Target, a CesT family type III secretion system chaperone from Chromobacteriaceae: MNPQLCVHVENLFSKIGCSAPNWGDGVNFSIRVDGALSVRLVESPADYLVLFSIFDQFDSRAAVDFLKINLINDEAFPYVAAVTDDGKHLVMWRRFDLRMMDEFGLPLLFEDFVQKLEDVIDSRVL

Starting design, a 90-residue minibinder: HPPKSPAQLERERRAVRAAERVVEELGGVDIQNVEIDAENGRVKIYFREDGQGFYARINVERRNPVRFFGDVSEEVRAQARRAVAEVLAE

A model of the two together, with the target as the first chain:
């Protein structure tokens, strides 16, 4: 387990007012959004943090529009749009190198992720 | 730095008013902090309910102008949504 990840996650949870995480299962947390969708946080692979959300339902048109998230851009930590192996769920994720984060990095990256998530939800992936 | 347009000033006023209404309506919920980014029409309200923290983001420019992060009851979410909707309908 990366000690820097613990500090980053604790700083995030402190900033948003959530209870301190339970480290017994390693890095695997979720923050619920509007009582349904979640933002998940996992370390994968070692020294990398992944933020992701899974969308439970979609149609093929929504999946095509969702793939536009993958368009090349200048972001240091680009978003990735994917489909689960079973083909039933859309996933949006973002991975970044914990060694490149300072103490203020994760709250800002979380805020960016939340804004992107809201864009996806509000557009109905249009 | 150019002066704010009338439209920008109105968005800021609505965001602040929406936040104030939410704080008023959630009188039974412990409000820990309010952060206002009026320049972007965004407000964050940090709560604690039964020892659990969570927060609401209010963005008056969005179709769904309030989102909740953390474990928060449906009743509290509904109260806040109603409060924001009333302000935006004024």
């Amino acid at each position: 387990m990366n000690p820097q990840l613990c500090v980053h996650v604790e700083n995030l949870f402190s900033k948003i007012g959530c209870s301190a995480p339970n480290w017994g299962d390693g890095v695997n947390f979720s923050i619920r959004v509007d009582g349904a969708l979640s933002v998940r946080l996992v370390e994968s692979p070692a020294d990398y943090l992944v933020l992701f959300s899974i969308f439970d339902q979609f149609d093929s048109r929504a999946a095509v529009d969702f793939l536009k998230i993958n368009l090349i851009n200048d972001e240091a930590f680009p978003y990735v749009a994917a489909v689960t192996d079973d083909g039933k769920h859309l996933v949006m994720w973002r991975r970044f190198d914990l060694r490149m984060m300072d103490e203020f990095g994760l709250p800002l990256l979380f805020e960016d992720f939340v804004q992107k998530l809201e864009d996806v939800i509000d557009s109905r992936v249009l | 730095h150019p002066p704010k347009s009338p439209a920008q000033l109105e968005r800021e006023r609505r965001a602040v008013r929406a936040a104030e209404r939410v704080v008023e309506e959630l009188g039974g919920v412990d409000i820990q902090n309010v952060e206002i980014d009026a320049e972007n029409g965004r407000v964050k309200i940090y709560f604690r309910e039964d020892g659990q923290g969570f927060y609401a983001r209010i963005n008056v420019e969005r179709r769904n102008p309030v989102r909740f992060f953390g474990d928060v009851s449906e009743e509290v979410r509904a109260q806040a949504r109603r409060a924001v909707a009333e302000v935006l309908a004024e």

The site on the target comprises a strand (Ile31 to Asp34), a helix end and loop (Lys15 to Ser19), and a helix that mixes hydrophobic Phe110, Val114 and Ile121 with acidic Glu111, Glu118, Asp119 and Asp122. The binder meets it with strands 2 to 4, nearby loops and helix 2. All structures and changes in binding here are computed, with no measurement to confirm them. Each variant is made from and compared with the baseline, the best design so far.

K44R + G53P + N64R makes the design far less likely to bind, by the model. In the baseline, binder Lys44 forms a salt bridge with target Glu111, and binder Asn64 hydrogen-bonds to target Asp122. The variant has no reliable placement. Proline lacks a backbone NH and may disrupt strand 3, but its effect is not isolated.

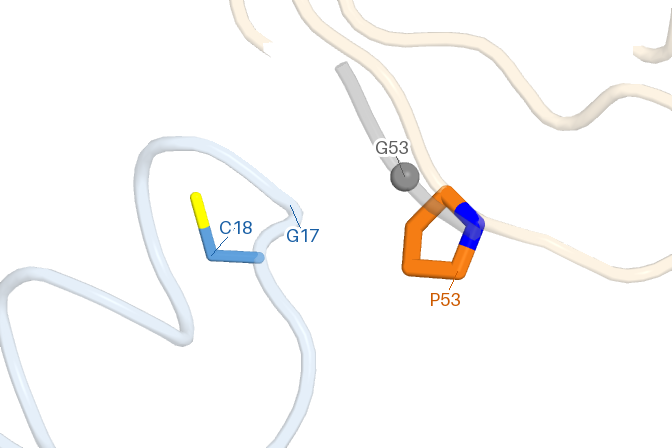
G53P beside target Gly17 and Cys18, with the old residue in gray, the new one in orange and the target's residues in blue. Dashes in these pictures mark polar contacts in a single prediction; only those that persist from model to model count as bonds in the text.

With R48P + F54V + F68I, predicted binding is greatly reduced. Binder Arg48 and Phe54 originally just graze the target around Gly17, while the binder's Phe68 pairs its backbone with target Asp34. No dependable complex emerges, so a proline in strand 2 and the loss of either aromatic ring are all possible causes.

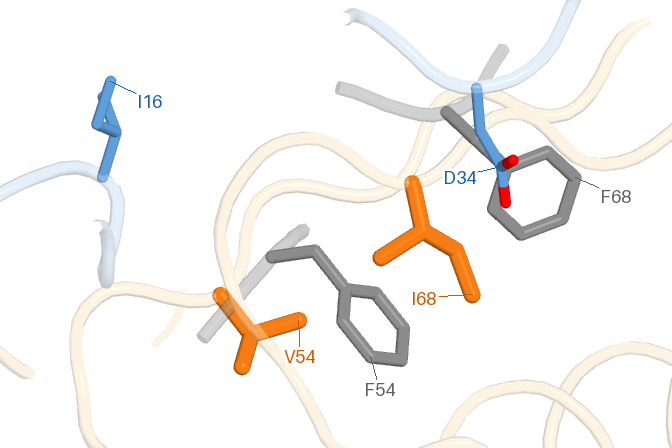
F68I and F54V with target Ile16 and Asp34.

G53R + R67F + F69L leaves predicted binding about unchanged. Binder position 67 gives up salt bridges to target Asp34 and Asp122 and extends its packing to target Val33. The binder's Leu69 reaches target Phe110 in place of Ile31, and its Arg53 bonds to the backbone of target Ser14. Gains and losses may cancel, and the starting design remains the baseline.

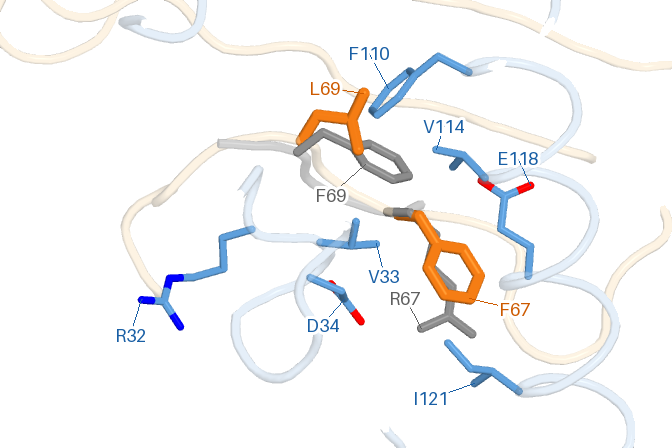
R67F and F69L with target Val33, Asp34, Phe110, Val114, Glu118 and Ile121.

F54R + G70Y is expected to reduce affinity. Binder Gly70 normally makes a backbone hydrogen bond with target Arg32, and a tyrosine could crowd that approach. Binder Arg54 also replaces a ring with a charge near target Ile16. Both explanations are tentative because the variant's position on the target is uncertain.

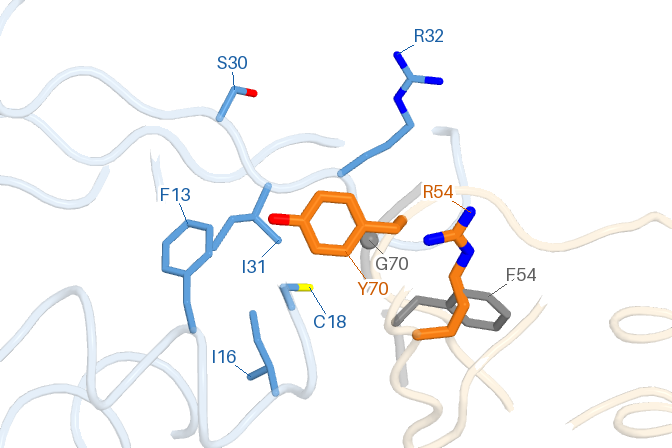
G70Y and F54R near target Ile16, Cys18, Ile31 and Arg32.

R67M improves predicted binding and becomes the baseline. On binder strand 4, arginine forms salt bridges with target Asp34 and Asp122; methionine loses them but still rests against target Glu118 and Ile121. This single substitution suggests that a flexible, nonpolar side chain suits the spot despite the surrounding acids, perhaps because partly burying arginine costs more than its salt bridges repay.

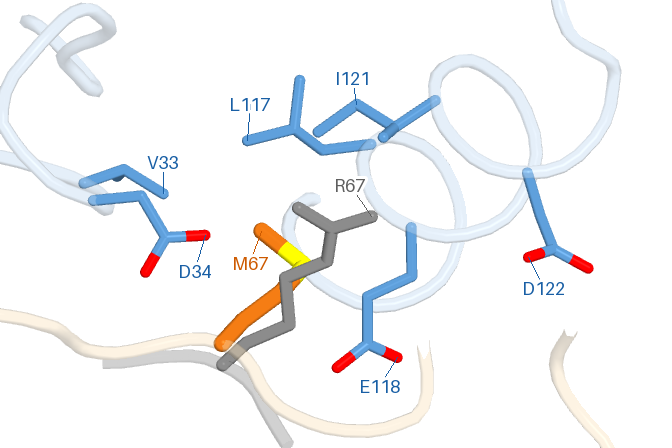
R67M among target Val33, Asp34, Leu117, Glu118, Ile121 and Asp122.

Predicted binding is essentially unchanged by D71E. Either acid in this binder loop forms a salt bridge with target Arg32. The longer glutamate adds packing against that arginine, to no evident benefit, and is not kept.

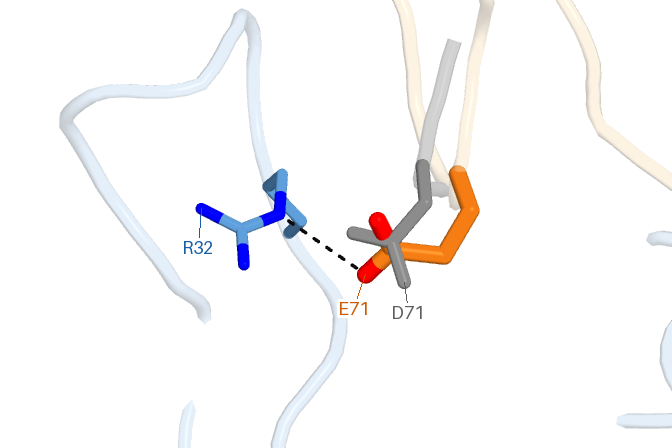
D71E next to target Arg32.

The variant M67H + G70E is less likely to bind, by the model. Binder His67 adds contact with target Val33 and a hydrogen bond to target Asp34, while binder Glu70 keeps the backbone bond to target Arg32 and touches target Cys18. These added contacts do not explain the decline, though placing polar groups against partly hydrophobic surface might.

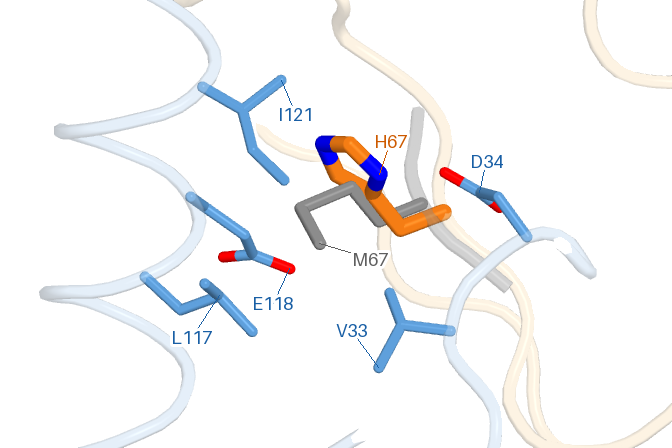
M67H with target Val33, Asp34, Leu117, Glu118 and Ile121.

G53Q + R63Q reduces predicted binding. Binder Gln53 leans on target Gly17. Binder Gln63 removes a like-charge pairing with target Arg124, but also loses packing there and a hydrogen bond to the backbone of target Asp122. The binder's Arg62 lets go of target Glu118 too, so a looser loop may outweigh the relief from repulsion.

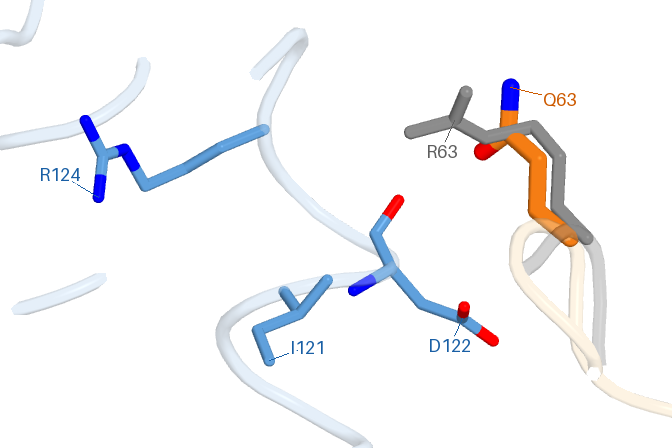
R63Q beside target Ile121, Asp122 and Arg124.

Q52Y + F69I is expected to enhance affinity, and both substitutions enter the baseline. Binder Tyr52 loses glutamine's hydrogen bond to target Ser19. Binder Ile69 leaves target Ile31 but stays against Val33, Phe110 and Val114. A smaller aliphatic side chain may fit this hydrophobic patch better, although neither substitution can be credited alone.

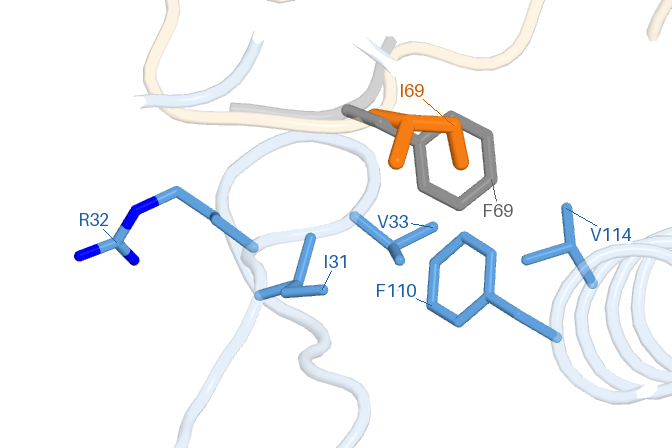
F69I with target Ile31, Arg32, Val33, Phe110 and Val114.

With D71Y, the design is about as likely to bind as before, by the model. The salt bridge to target Arg32 disappears, while binder Arg48 gains a bond to the backbone of target Gly17. That salt bridge seems dispensable or easily offset. The baseline keeps Asp71.

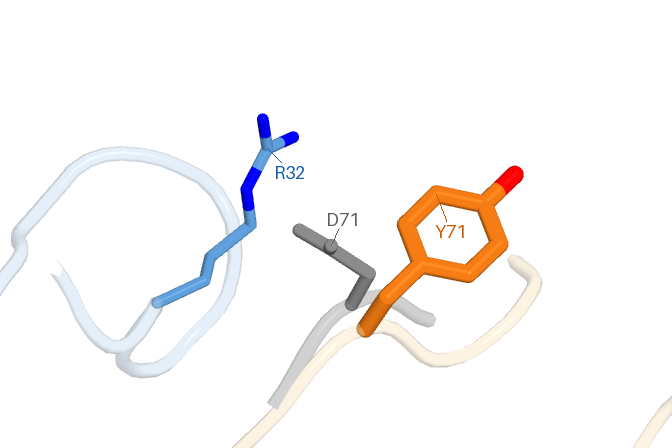
D71Y next to target Arg32.

V84A makes no appreciable difference to predicted binding and is not carried forward. Neither valine nor alanine at this position in binder helix 2 has a persistent contact with the target.

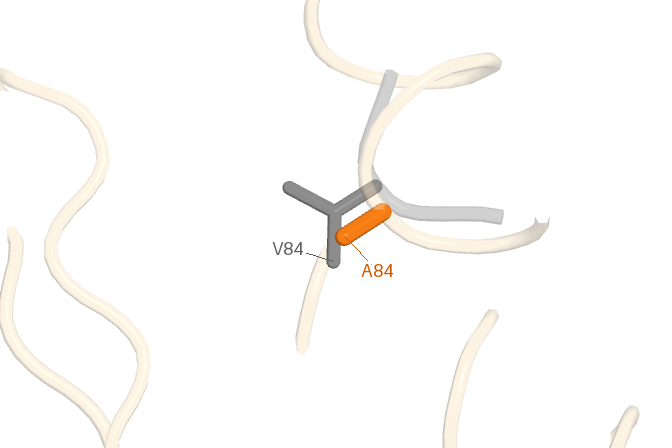
V84A, with no target residue close enough to draw.

Predicted binding is reduced with A38R + G70D. Binder position 38 has no stable target contact in either form. Binder Asp70 presses against target Ile31 and Arg32 and bonds to the latter's backbone, but glycine's backbone-to-backbone pairing is gone. That local change is the likelier cause, though binder Arg62 also loses its salt bridge to target Asp122.

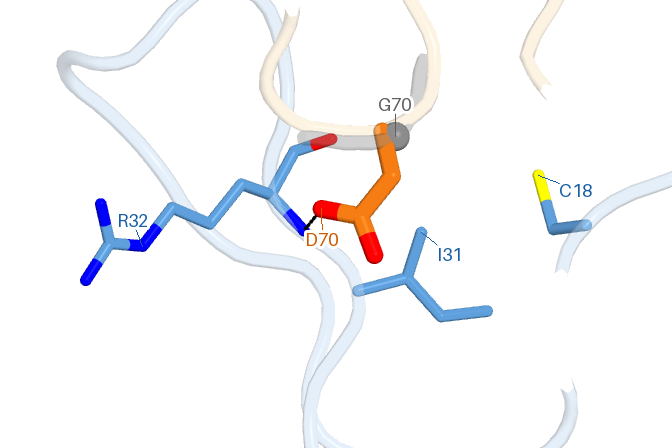
G70D beside target Cys18, Ile31 and Arg32.

R57Y + M67H + F68K is expected to reduce affinity sharply. In the baseline, binder Arg57 bridges target Glu111 and Glu118, binder Met67 lies between the target's strand and helix, and binder Phe68 pairs with target Asp34. Tyrosine cannot replace those salt bridges, but without a trustworthy complex the damage cannot be apportioned.

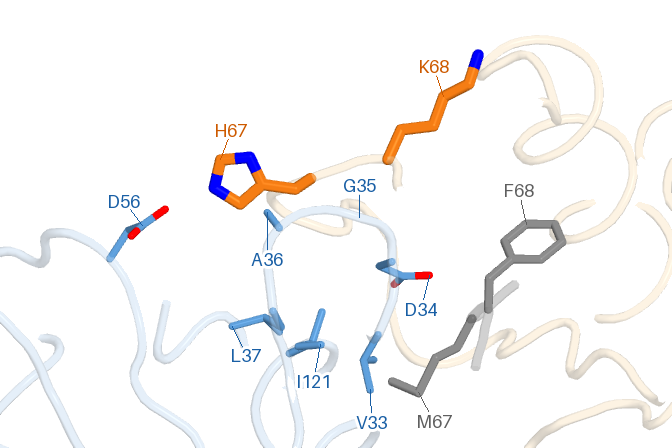
M67H and F68K laid onto the earlier design's pose, near target Val33, Asp34, Leu37 and Ile121.

F68K + I69L makes binding far less likely, by the model. The variant cannot be placed reliably, so it is unclear what becomes of binder Ile69's packing against target Val33, Phe110 and Val114. Leucine at 69 appeared earlier in a neutral variant, which points suspicion at Lys68. The binder's Phe68 bonds to the target through its backbone, so its ring may serve to hold strand 4 in position.

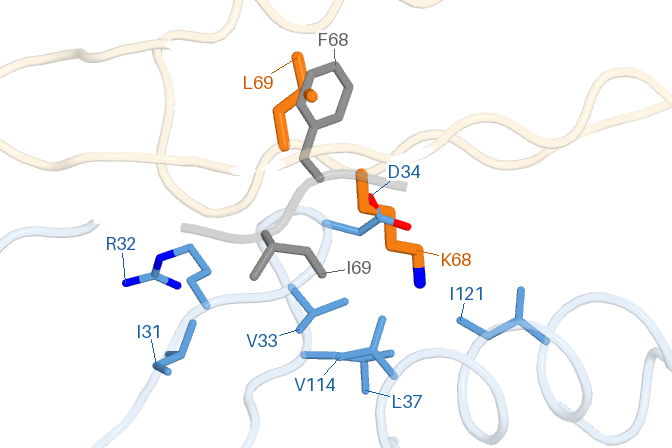
I69L and F68K laid onto the earlier design's pose, with target Ile31, Val33, Asp34 and Val114.

For R63E + N64L + F68H, predicted binding falls steeply. Binder Arg63 and Asn64 originally hydrogen-bond to target Asp122, and the variant yields no credible arrangement to compare. Glutamate could be repelled by the acidic target helix, and replacing binder Phe68 is again a suspect.

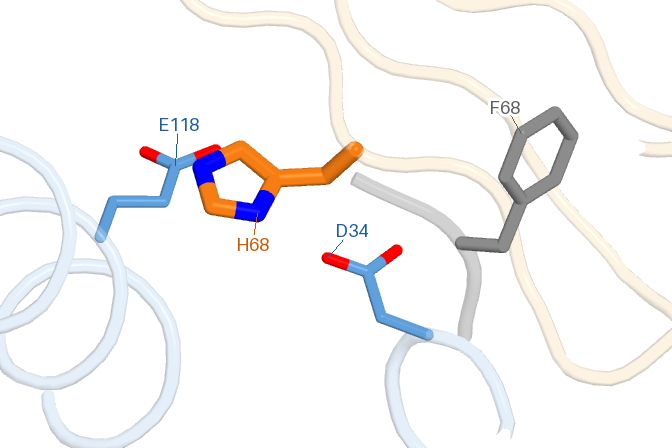
F68H laid onto the earlier design's pose, with target Asp34 and Glu118.

G53L + R77K lowers the expected affinity. Binder Leu53 gains packing and a backbone bond with target Gly17, while position 77 on binder helix 2 remains marginal. Meanwhile, target Asp34 loses its packing with binder Met67 and a hydrogen bond from binder Phe68. The gain at one edge of the site may come at the other's expense.

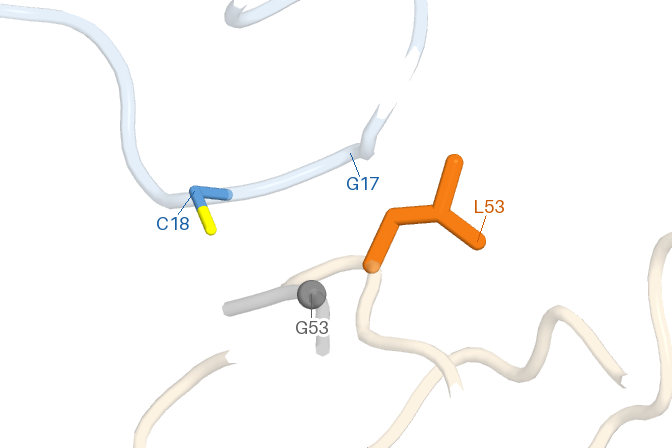
G53L beside target Gly17 and Cys18.

With Y55Q + R62K + I69L, predicted binding is improved, giving a new baseline. Binder Gln55 trades tyrosine's packing on target Ile16 and bond to target Glu111 for a hydrogen bond to the Ile16 backbone. Alongside it, the backbones of binder Gly53 and Phe54 gain bonds to target Ser19 and Gly17, respectively. Binder Lys62 keeps the salt bridge to target Asp119 but not to Asp122, and binder Leu69 touches target Ile16 in place of Phe110. Closer pairing of strand 3 with the target loop is a plausible reason, though no substitution is tested alone.

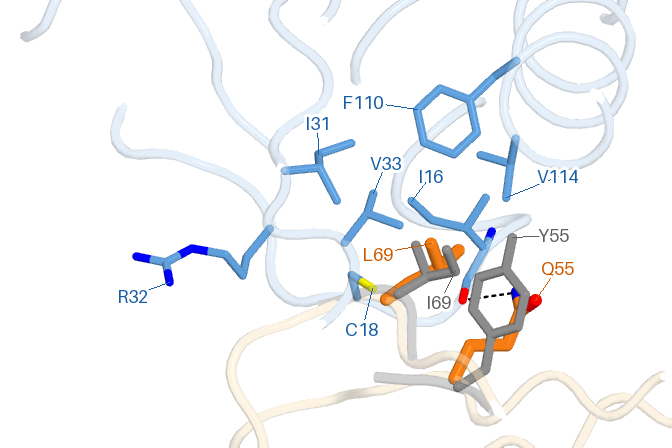
I69L and Y55Q with target Ile16, Cys18, Val33, Phe110 and Val114.

A large loss of affinity is predicted for Q55F + M67V + F68L. Phenylalanine cannot make binder Gln55's side-chain bond to target Ile16, and valine may be too short to span target Val33 and Glu118 as methionine does. Binder Phe68 is replaced as well. With no well-defined complex, these remain inferences.

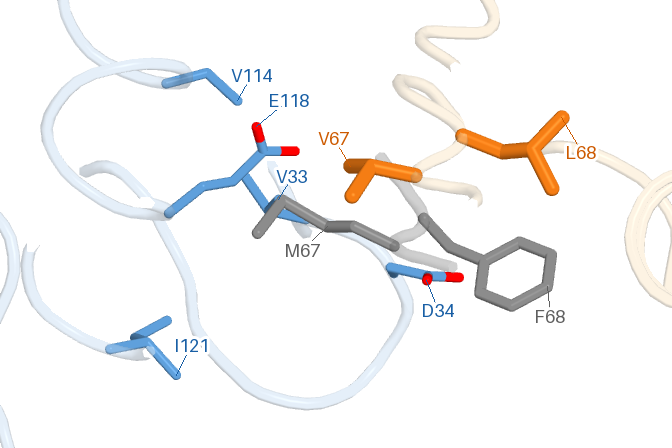
M67V and F68L near target Val33, Asp34, Val114, Glu118 and Ile121.

Y46F + F54W is more likely to bind, by the model, and is carried forward. Binder Phe46 keeps its contact with target Ile16 and adds Gly17. Binder Trp54 retains the backbone bond to target Gly17 and now covers Cys18 and Ser19, and binder Tyr52 also settles against that serine. Broader packing over the target loop may explain the gain, which comes even though binder Phe68 loses its backbone bond to target Asp34.

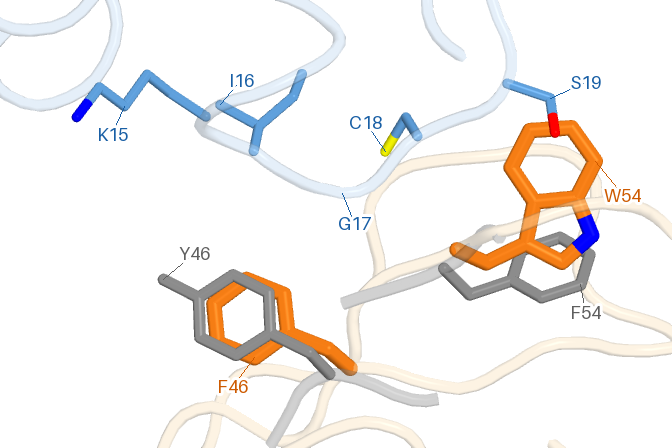
F54W and Y46F with target Lys15 through Ser19.

This last variant is the best overall, with predicted binding far better than the starting design's. It carries Y46F + Q52Y + F54W + Y55Q + R62K + R67M + F69L.

Final sequence: HPPKSPAQLERERRAVRAAERVVEELGGVDIQNVEIDAENGRVKIFFREDGYGWQARINVEKRNPVMFLGDVSEEVRAQARRAVAEVLAE

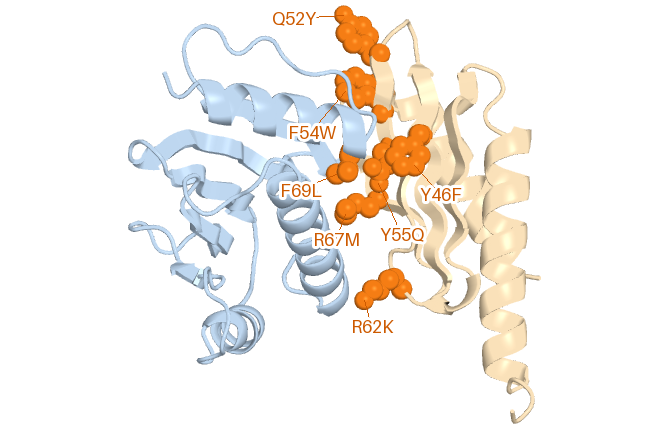
The whole final complex, with the target in pale blue, the binder in pale orange and side chains that differ from the start as orange spheres.

Against this target, the predictions favor a nonpolar center flanked by backbone pairing. In the center, binder Met67 and an aliphatic residue such as Leu69 cover target Ile31, Val33 and Val114; only the methionine's benefit is shown in isolation. Along target Ile16 to Ser19, the favored binder combines aromatic residues at 46, 52 and 54 with a hydrogen-bonding Gln55. Positive side chains complete the modelled interface: binder Arg42, Lys44, Arg57 and Lys62 face target Glu111, Glu118 and Asp119, binder Arg77 and Arg81 face target Asp34, and binder Arg63 holds the backbone of target Asp122.

The predictions also favor keeping the binder's Phe68 and Gly70, since every variant replacing either fares worse, and its Gly53, where no replacement comes with a gain. Those positions always change alongside others, so the evidence is circumstantial, as it is for avoiding strand prolines and histidine at 67. Extra contacts alone are a poor guide: the salt bridge at binder position 71 appears to matter little, and position 67 does better with methionine than with a salt-bridging arginine.